# Antibody substitutions against a putative cupin

The target was a putative cupin superfamily protein from Roseibium.

Target sequence: MTKSPILNIEEVLAQPDMCDENPERGKFQARFGFIGRALGTQQIGVNVTIVPPGKAAWPRHFHYINDEMFIILSGSGTLHYGEEDYPFKPMDVIHIEAGTGIPFQIHNTSETELRYLALSTLDPADVFVYPDSNKIGIMAKAAPFRDLAGDDGLPAFRKWVTTDMSIGYWEGEPDV

Starting antibody Fv, numbered sequentially along each chain: VH: EVQLVESGGGLVQPGGSLRLSCAASGYTFSDYLMHWVRQAPGKGLEWVGYNYLSWGSTNYNEKFKGRFTISSDKSKNTAYLQMNSLRAEDTAVYYCSREAGAFALLYWGQGTLVTVSS VL: DIQMTQSPSSLSASVGDRVTITCRASQAISDYLAWYQQKPGKAPKLLIYSASTLQTGVPSRFSGSGSGTDFTLTISSLQPEDFATYYCQESYRLPLTFGQGTKVEIK

A model of the two together, with the target as the first chain:
């Protein structure tokens, strides 16, 4: 049988090699099922994200390039979006437009498990800003959960740096 | 098992100040939003605001902003409502309430009465 | 701010009666609505959230319905312990706002 274009989310979650987790780190904890990777998608990233009560999967952040969309499958909580807080429930759709500078966080403020689909564009270059920890993520030929590089010999690039540090363009250049 | 206990209410003169406490137990204090709601004698319910300790953010009903301050102390599992420049119309029972998701207020304390009278 | 208007402000009923309380929002709030019961000297008790979802431990004679701007709380067969004041609350946007309350009294 050739690879099916159809995948059941519960089948992904039942296979440890298609899952990963962020173990509890204070207010952060989540488990992931890698749907887009399992289907081999080229332009759309998709995972199912599972968040325990009181937790969030990721720090508050925003993207410069890749748009994100979240579809709430079960559970409820609070979207922290810029200076605003919004409730969400099953069947709600959340759009986080890239390039706005508005940081967001999806927070399970309920007493039950939260499950959502996390969708994104897969532009291989992106910049992430984490205002609560004063850091920037930089990626080339990469997405958070997989490399997007072909076989051209130049590896995927991922760096997190602090926003407090910068140097001049010419600093360190020889003969200047 | 979730328990909320308010304290610090009492009689205060107009223009005075008072700090209310809400001692919380039975859950991870910093993981959830803690709301304050008040009820004047014989009247309905009025939302005051909340604190989200893990995020360090506070949201107020604009009516109280500048006079009331909501804060928390994680080490004591306690939320606070600091009320300044009190007026007679601030006379109410003050409740703390922890939400159970999507701004539904599930757990309530028994309230503490604040009376502002000369 | 969203204004929540309850109707009626009070009613008298007998044990066994079907009681209906309505709540209207000044703008559409989807199904982001909660209902509370409050007895004298006590804190409010959450009955229903998301317009129609019964909170754990609440008797099945309570039900909620509605979406958008118009919502209803129904008590199918009033019991002695149901004489109380009932509040709706929009859970859609900050500031959270409550209806003015509906007092259910014994006839």
């Amino acid at each position: 049988m050739t690879k099916s274009p159809i995948l059941n989310i519960e089948e992904v979650l039942a296979q440890p090699d298609m899952c990963d987790e962020n173990p509890e780190r204070g207010k952060f904890q989540a488990r992931f099922g890698f749907i887009g990777r399992a289907l081999g998608t080229q332009q759309i990233g998709v995972n199912v994200t599972i968040v325990p009560p009181g937790k969030a999967a990721w720090p508050r952040h925003f993207h410069y390039i890749n748009d994100e969309m979240f579809i709430i499958l079960s559970g409820s909580g609070t979207l922290h979006y810029g200076e605003e807080d919004y409730p969400f429930k099953p069947m709600d759709v959340i759009h986080i437009e890239a390039g706005t500078g508005i940081p967001f966080q999806i927070h399970n403020t309920s007493e039950t498990e939260l499950r959502y689909l996390a969708l994104s564009t897969l532009d291989p270059a992106d910049v992430f800003v984490y205002p609560d920890s004063n850091k920037i993520g930089i990626m080339a030929k990469a997405a958070p959960f997989r490399d997007l590089a072909g076989d051209d010999g130049l590896p995927a690039f991922r760096k997190w740096v602090t926003t407090d540090m910068s140097i001049g363009y010419w600093e360190g250049e020889p003969d200047v | 098992e979730v328990q909320l206990v308010e304290s610090g209410g009492g009689l205060v003169q107009p223009g005075g100040s008072l700090r209310l406490s809400c001692a919380a137990s039975g859950y991870t204090f910093s993981d959830y939003l803690m709301h304050w709601v008040r009820q004047a004698p014989g009247k309905g319910l009025e939302w005051v605001g909340y604190n989200y300790l893990s995020w360090g953010s506070t949201n107020y009903n604009e009516k109280f902003k500048g006079r009331f301050t909501i804060s928390s102390d994680k080490s004591k599992n306690t939320a606070y409502l600091q009320m300044n420049s009190l007026r007679a119309e601030d006379t109410a029972v003050y409740y703390c309430s922890r939400e159970a998701g999507a701004f539904a207020l599930l757990y309530w304390g028994q309230g503490t009465l604040v009376t502002v009278s000369s | 701010d969203i204004q929540m208007t309850q109707s009626p402000s009070s009613l008298s009923a007998s044990v066994g009666d079907r009681v209906t309380i309505t709540c209207r929002a000044s703008q559409a709030i989807s199904d982001y609505l909660a209902w509370y019961q409050q007895k004298p000297g006590k804190a409010p008790k959450l009955l229903i959230y998301s317009a129609s979802t019964l909170q754990t431990g609440v008797p099945s004679r309570f039900s909620g319905s509605g979406s958008g701007t118009d919502f209803t709380l129904t008590i199918s067969s009033l019991q002695p312990e149901d004489f109380a004041t009932y509040y709706c609350q929009e859970s859609y946007r900050l500031p959270l706002t409550f209806g003015q309350g509906t007092k259910v009294e014994i006839k």

All structures and effects described here were computational predictions of the interface, not measurements.

## Heavy-chain L to K at position 33 and L to N at position 106

Heavy-chain L33 grazed target T78, and L106 grazed target E111. Modeled together, these substitutions appeared to impair binding severely, and the starting design remained the reference. No reliable pose emerged. Polar side chains may have disturbed packing beneath the loops, but neither substitution could be singled out.

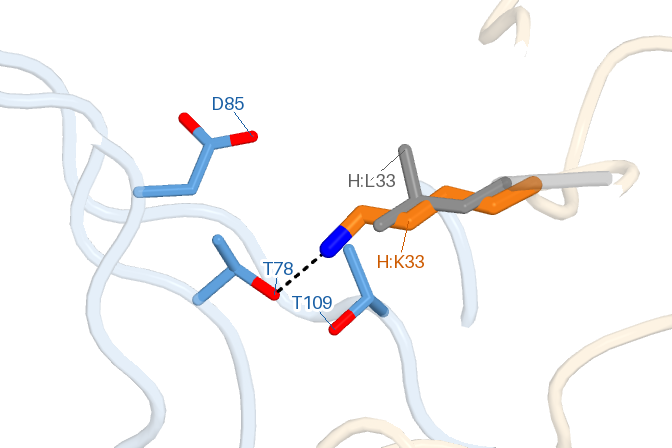
Heavy-chain L to K at position 33 with target T78, D85 and T109, showing the old side chain in gray, the new in orange and the target in blue. Here and below, any dashes link polar atoms that lie close in one sampled model; the discussion ignores those that don't recur across predictions.

## Heavy-chain F to Y at position 103 and light-chain R to S at position 93

Heavy-chain F103 rested against target D85 and P87, and light-chain R93 against target Y86. The prediction was much weaker binding, so both substitutions were dropped. The mutant could not be placed with confidence, leaving open whether the added hydroxyl or the lost arginine mattered more.

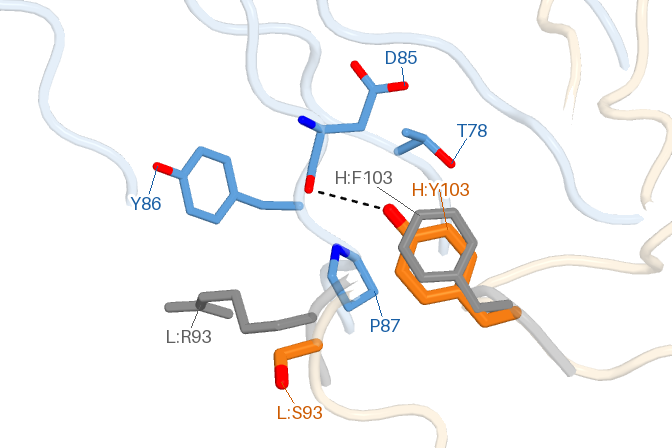
Heavy-chain F to Y at position 103 and light-chain R to S at position 93, with target T78, D85, Y86 and P87.

## Heavy-chain F to S at position 103

This mutant replaced only the ring lying on target D85 and P87. It showed a large loss in predicted affinity and was discarded. Its pose was uncertain, but serine was probably too small and polar to cover the target's proline as phenylalanine had.

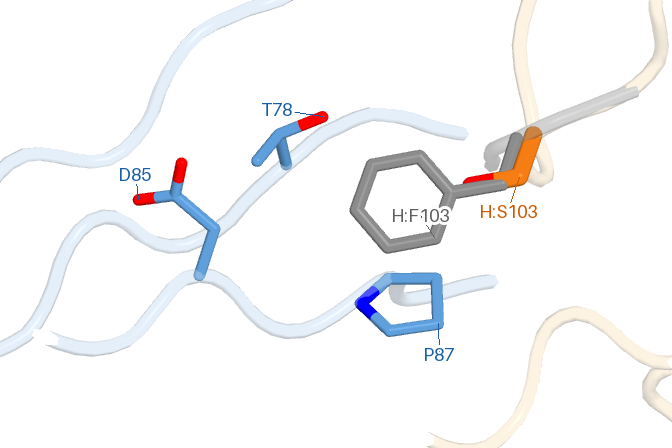
Heavy-chain F to S at position 103, laid onto the earlier design's pose, with target T78, D85 and P87.

## Light-chain D to I at position 31

Light-chain D31 packed against target K89 and formed a salt bridge with it. Isoleucine appeared to impair modeled binding greatly and was not kept. No dependable pose was found, though a hydrocarbon side chain would presumably have left the lysine without its charge partner.

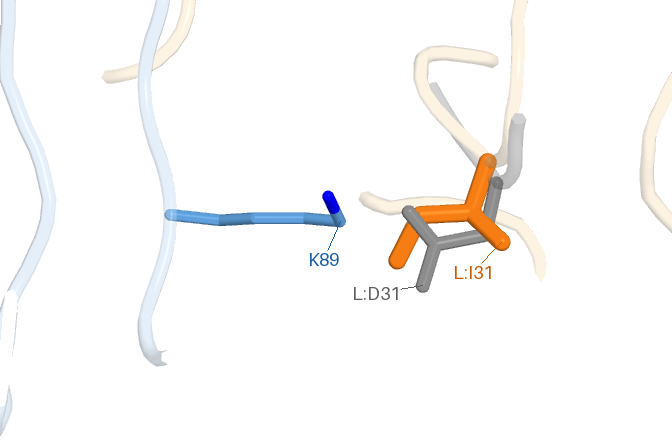
Light-chain D to I at position 31, with target K89.

## Heavy-chain Y to N at position 52 and light-chain Y to N at position 32

Heavy-chain Y52 lay against target H80 and H107, hydrogen bonding to the latter. Light-chain Y32 covered target P87 and K89 and hydrogen bonded to their backbone and to D92. The prediction was reduced binding, and the reference stood.

Heavy-chain N52 hydrogen bonded to target H80, while light-chain N32 only brushed K89. Contacts elsewhere with target D85 and Y86 also disappeared. Short amides probably could not replace the reach and surface of the rings.

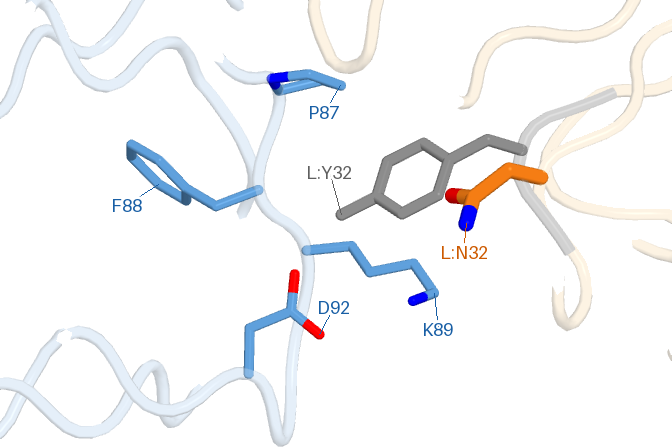
Light-chain Y to N at position 32, with target P87, F88, K89 and D92.

## Light-chain Y to M at position 32

Here the tyrosine that engaged target P87, K89 and D92 was replaced alone. Predicted affinity fell sharply, and the mutant was set aside. It had no trustworthy pose. Methionine offered hydrophobic bulk, but likely missed both the flat ring and the hydrogen-bonding hydroxyl.

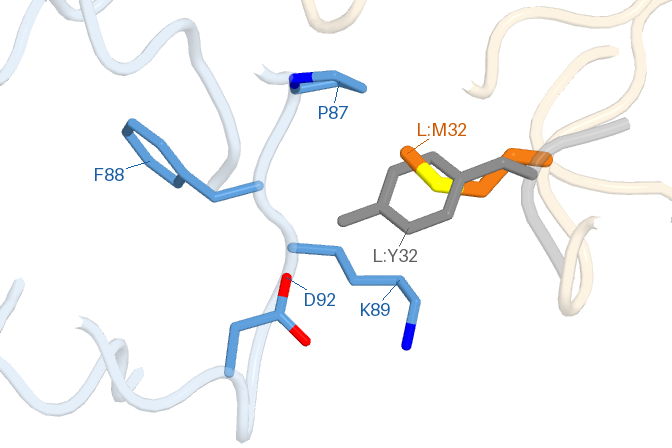
Light-chain Y to M at position 32, with target P87, F88, K89 and D92.

## Heavy-chain Y to F at position 32 and A to D at position 100

Heavy-chain Y32 packed against target T109 and hydrogen bonded to the S110 backbone, while A100 lightly touched target T109, S110 and E111. The pair appeared to enhance modeled binding, and this mutant became the reference.

Heavy-chain F32 gave up the hydrogen bond but spread across target P53, G54, T109 and S110. Heavy-chain D100 packed against target S110 and E111 and hydrogen bonded to the E111 backbone. The closer fit may have outweighed having like charges side by side, although the credit could not be divided.

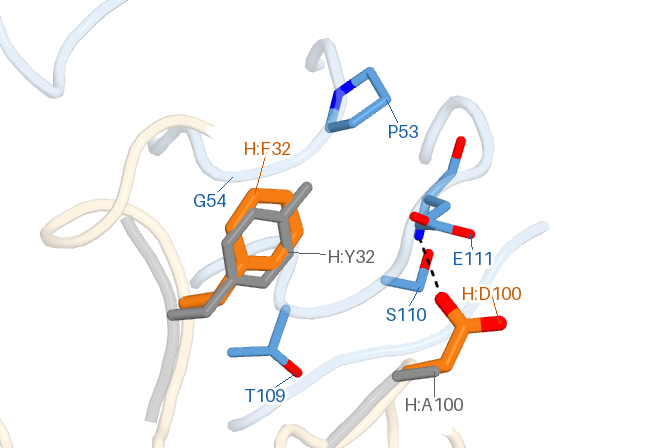
Heavy-chain Y to F at position 32 and A to D at position 100, with target P53, G54, T109, S110 and E111.

## Heavy-chain Y to L at position 50

Heavy-chain Y50 leaned on target D85 and hydrogen bonded to it. Leucine was predicted to reduce binding and was rejected. It made no lasting target contact, and the pose shifted. Heavy-chain Y52 took over the bond to D85, but heavy-chain D31 lost its hold on target K55 and H107. The tyrosine had probably helped fix the antibody's orientation.

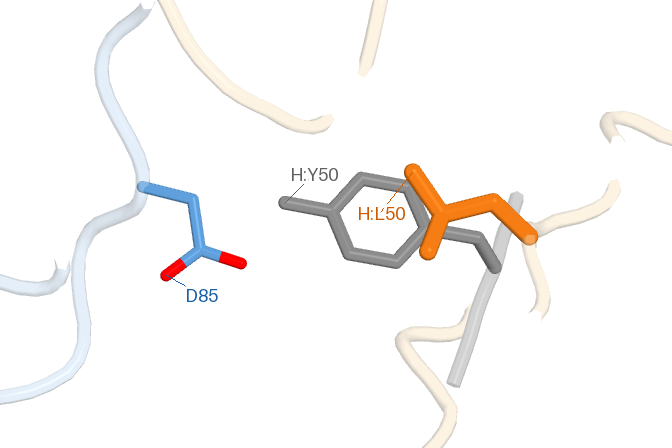
Heavy-chain Y to L at position 50, with target D85.

## Heavy-chain A to T at position 104

Heavy-chain A104 had no persistent contact with the target. The mutant showed a gain in predicted affinity and became the reference. T104 made no stable contact either. Heavy-chain F103 now reached target Y86 and heavy-chain S54 regained a backbone hydrogen bond to target K27, while some packing elsewhere was lost. The contacts did not clearly explain the gain, though threonine may have adjusted the CDR-H3 loop.

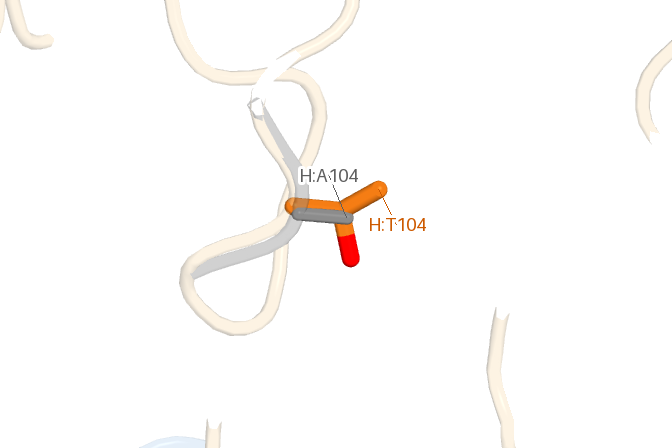
Heavy-chain A to T at position 104, with no target residue close enough to be drawn.

## Heavy-chain F to Y at position 32 and W to L at position 55

In the reference, heavy-chain F32 covered target P53, G54 and T109 through E111, and W55 lay against target K27, A56, Q105 and H107. The substitutions appeared to leave modeled binding about the same and were not adopted. Heavy-chain Y32 retained target G54, T109 and S110, while L55 moved to target R60 and H80. Both positions seemed to allow alternatives, unless opposing effects canceled.

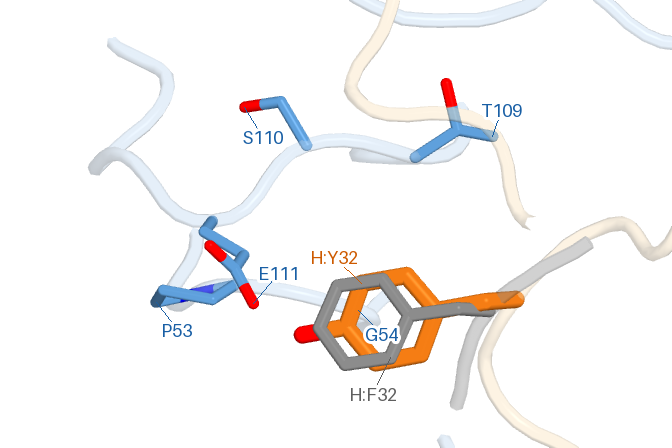
Heavy-chain F to Y at position 32, with target P53, G54, T109, S110 and E111.

## Heavy-chain L to P at position 33 and S to Y at position 54

Heavy-chain L33 packed against target T109, and the backbone of S54 hydrogen bonded to target K27. The prediction was stronger binding, making this mutant the reference.

Heavy-chain P33 stayed on T109. Y54 kept the backbone bond, added a hydrogen bond to the backbone of K27, and packed against target K27 and H107. Contacts with target Y86 were among those lost elsewhere. Either a stiffer CDR-H1 loop or the added aromatic surface might have helped.

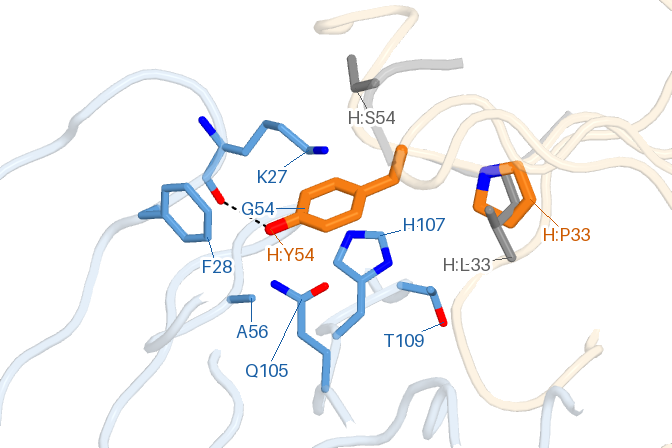
Heavy-chain S to Y at position 54 and L to P at position 33, with target residues including K27, H107 and T109.

## Heavy-chain L to K at position 106 and light-chain S to N at position 91

Heavy-chain L106 sat at the edge of target E111, and light-chain S91 at the edge of target P87. Predicted affinity was essentially unchanged, and neither substitution was kept. K106 formed a salt bridge with E111, while N91 still only skimmed P87. The bridge may have added little because heavy-chain R98 already paired with that glutamate.

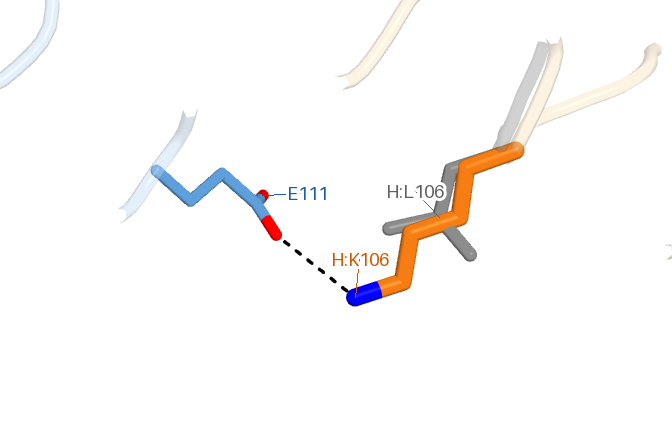
Heavy-chain L to K at position 106, with target E111.

## Heavy-chain E to G at position 99

Heavy-chain E99 packed against target T109 and hydrogen bonded to it. Glycine appeared to impair modeled binding, so the glutamate stayed. G99 scarcely reached T109, and new contacts from heavy-chain G101 and A102 evidently did not compensate. Losing the side chain probably removed a useful polar contact and may have loosened the loop.

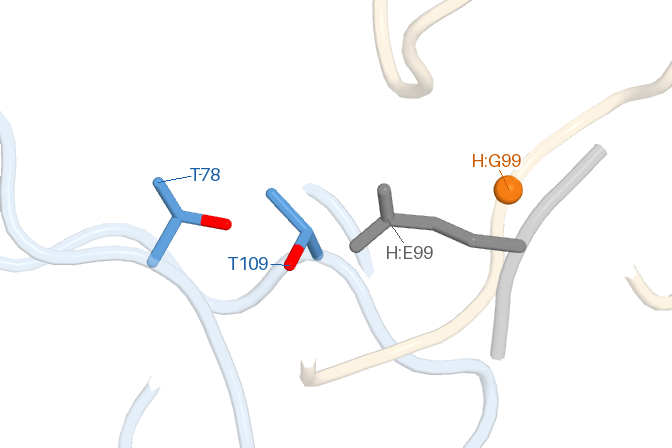
Heavy-chain E to G at position 99, with target T78 and T109.

## Light-chain S to E at position 50 and Y to W at position 92

Light-chain S50 made a glancing contact with target K89, as did Y92 with target P87. The prediction was little effect on binding, and the reference was retained. E50 packed against K89 without forming a salt bridge, and W92 remained marginal. Both positions were probably too peripheral for extra charge or bulk to matter much.

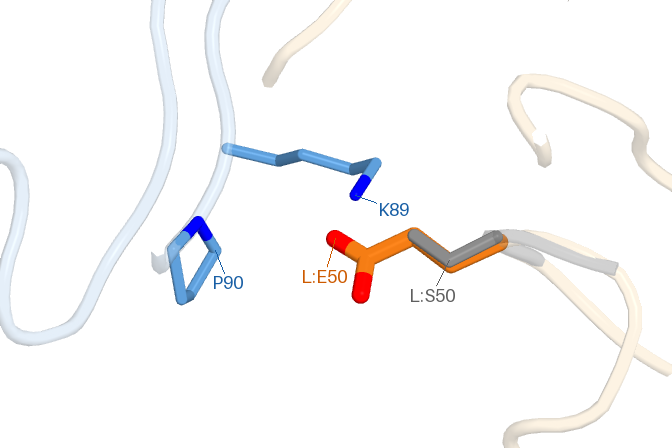
Light-chain S to E at position 50, with target K89 and P90.

## Light-chain S to N at position 91

The serine skimming target P87 was now replaced alone. The mutant showed no appreciable change in predicted affinity and was not carried forward. N91 was just as peripheral, which suggested that it had not masked an effect of heavy-chain K106 earlier.

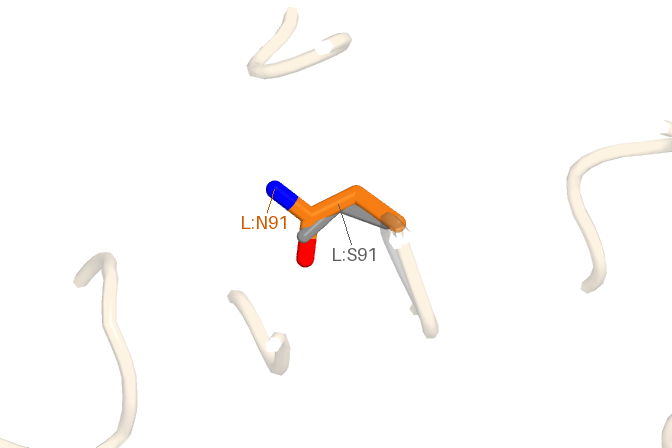
Light-chain S to N at position 91, with no target residue close enough to be drawn.

## Light-chain D to W at position 31 and Y to F at position 32

Light-chain D31 supplied the salt bridge to target K89, and Y32 hydrogen bonded to target D92 and the backbone of P87 and K89. The substitutions appeared to weaken modeled binding and were discarded.

W31 packed against K89, and F32 against target P87, F88 and K89, but the original polar contacts were gone. Aromatic packing, even with a new hydrogen bond from light-chain S30 to K89, seemed a poor replacement.

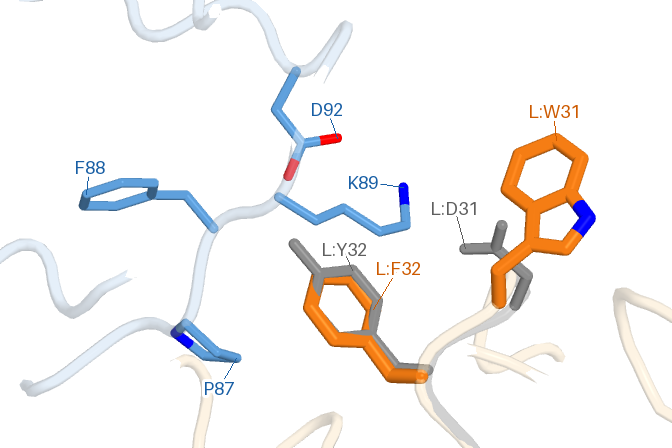
Light-chain Y to F at position 32 and D to W at position 31, with target P87, F88, K89 and D92.

## Heavy-chain Y to S at position 54 and light-chain S to N at position 91

Heavy-chain Y54 engaged target K27 and H107, while light-chain S91 grazed target P87. Binding was predicted to stay about level, and the reference stood.

S54 kept only its backbone bond to K27, heavy-chain W55 moved onto target K27 and F28, and N91 stayed marginal. Since N91 alone had been neutral, Y54 looked dispensable. Heavy-chain P33 may therefore have supplied more of their joint gain, though it was never tested alone.

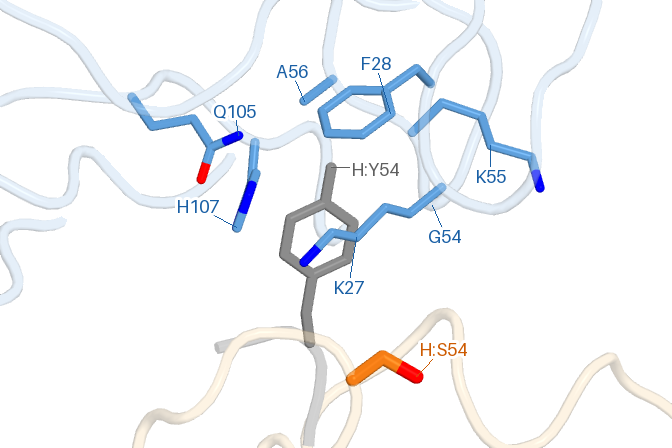
Heavy-chain Y to S at position 54, with target residues including K27, F28 and H107.

## The resulting design and the target's preferences

The best design carried heavy-chain Y to F at position 32, L to P at position 33, S to Y at position 54, A to D at position 100 and A to T at position 104. Its light chain was unchanged. It had a confidently modeled interface and was predicted to bind far better than the start.

Its sequence: VH: EVQLVESGGGLVQPGGSLRLSCAASGYTFSDFPMHWVRQAPGKGLEWVGYNYLYWGSTNYNEKFKGRFTISSDKSKNTAYLQMNSLRAEDTAVYYCSREDGAFTLLYWGQGTLVTVSS VL: DIQMTQSPSSLSASVGDRVTITCRASQAISDYLAWYQQKPGKAPKLLIYSASTLQTGVPSRFSGSGSGTDFTLTISSLQPEDFATYYCQESYRLPLTFGQGTKVEIK

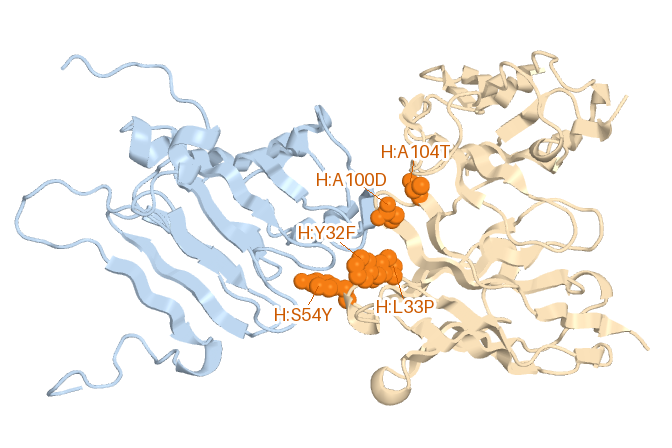
The whole final complex, with the target in pale blue, the antibody in pale orange and side chains that differ from the start as orange spheres.

Along target D85 to D92, the predictions favored an acidic light-chain D31 for K89, a ring with a hydroxyl at light-chain position 32, heavy-chain Y50 to hydrogen bond to D85, and heavy-chain F103 to cover P87. Around target T109 to E111, they favored keeping heavy-chain E99 and close packing from an aromatic residue at 32, P33 and D100, with T104 perhaps acting indirectly. Heavy-chain D31, Y52, R98 and Y107 also held target K55, H107 and E111, but none was tested alone.

The predictions disfavored shrinking the central aromatic side chains or trading salt bridges and hydrogen bonds at target D85, K89 and D92 for hydrophobic bulk. Heavy-chain positions 54 and 55 and light-chain positions 50, 91 and 92 appeared more tolerant, and extra contacts at the margins brought no clear predicted benefit by themselves.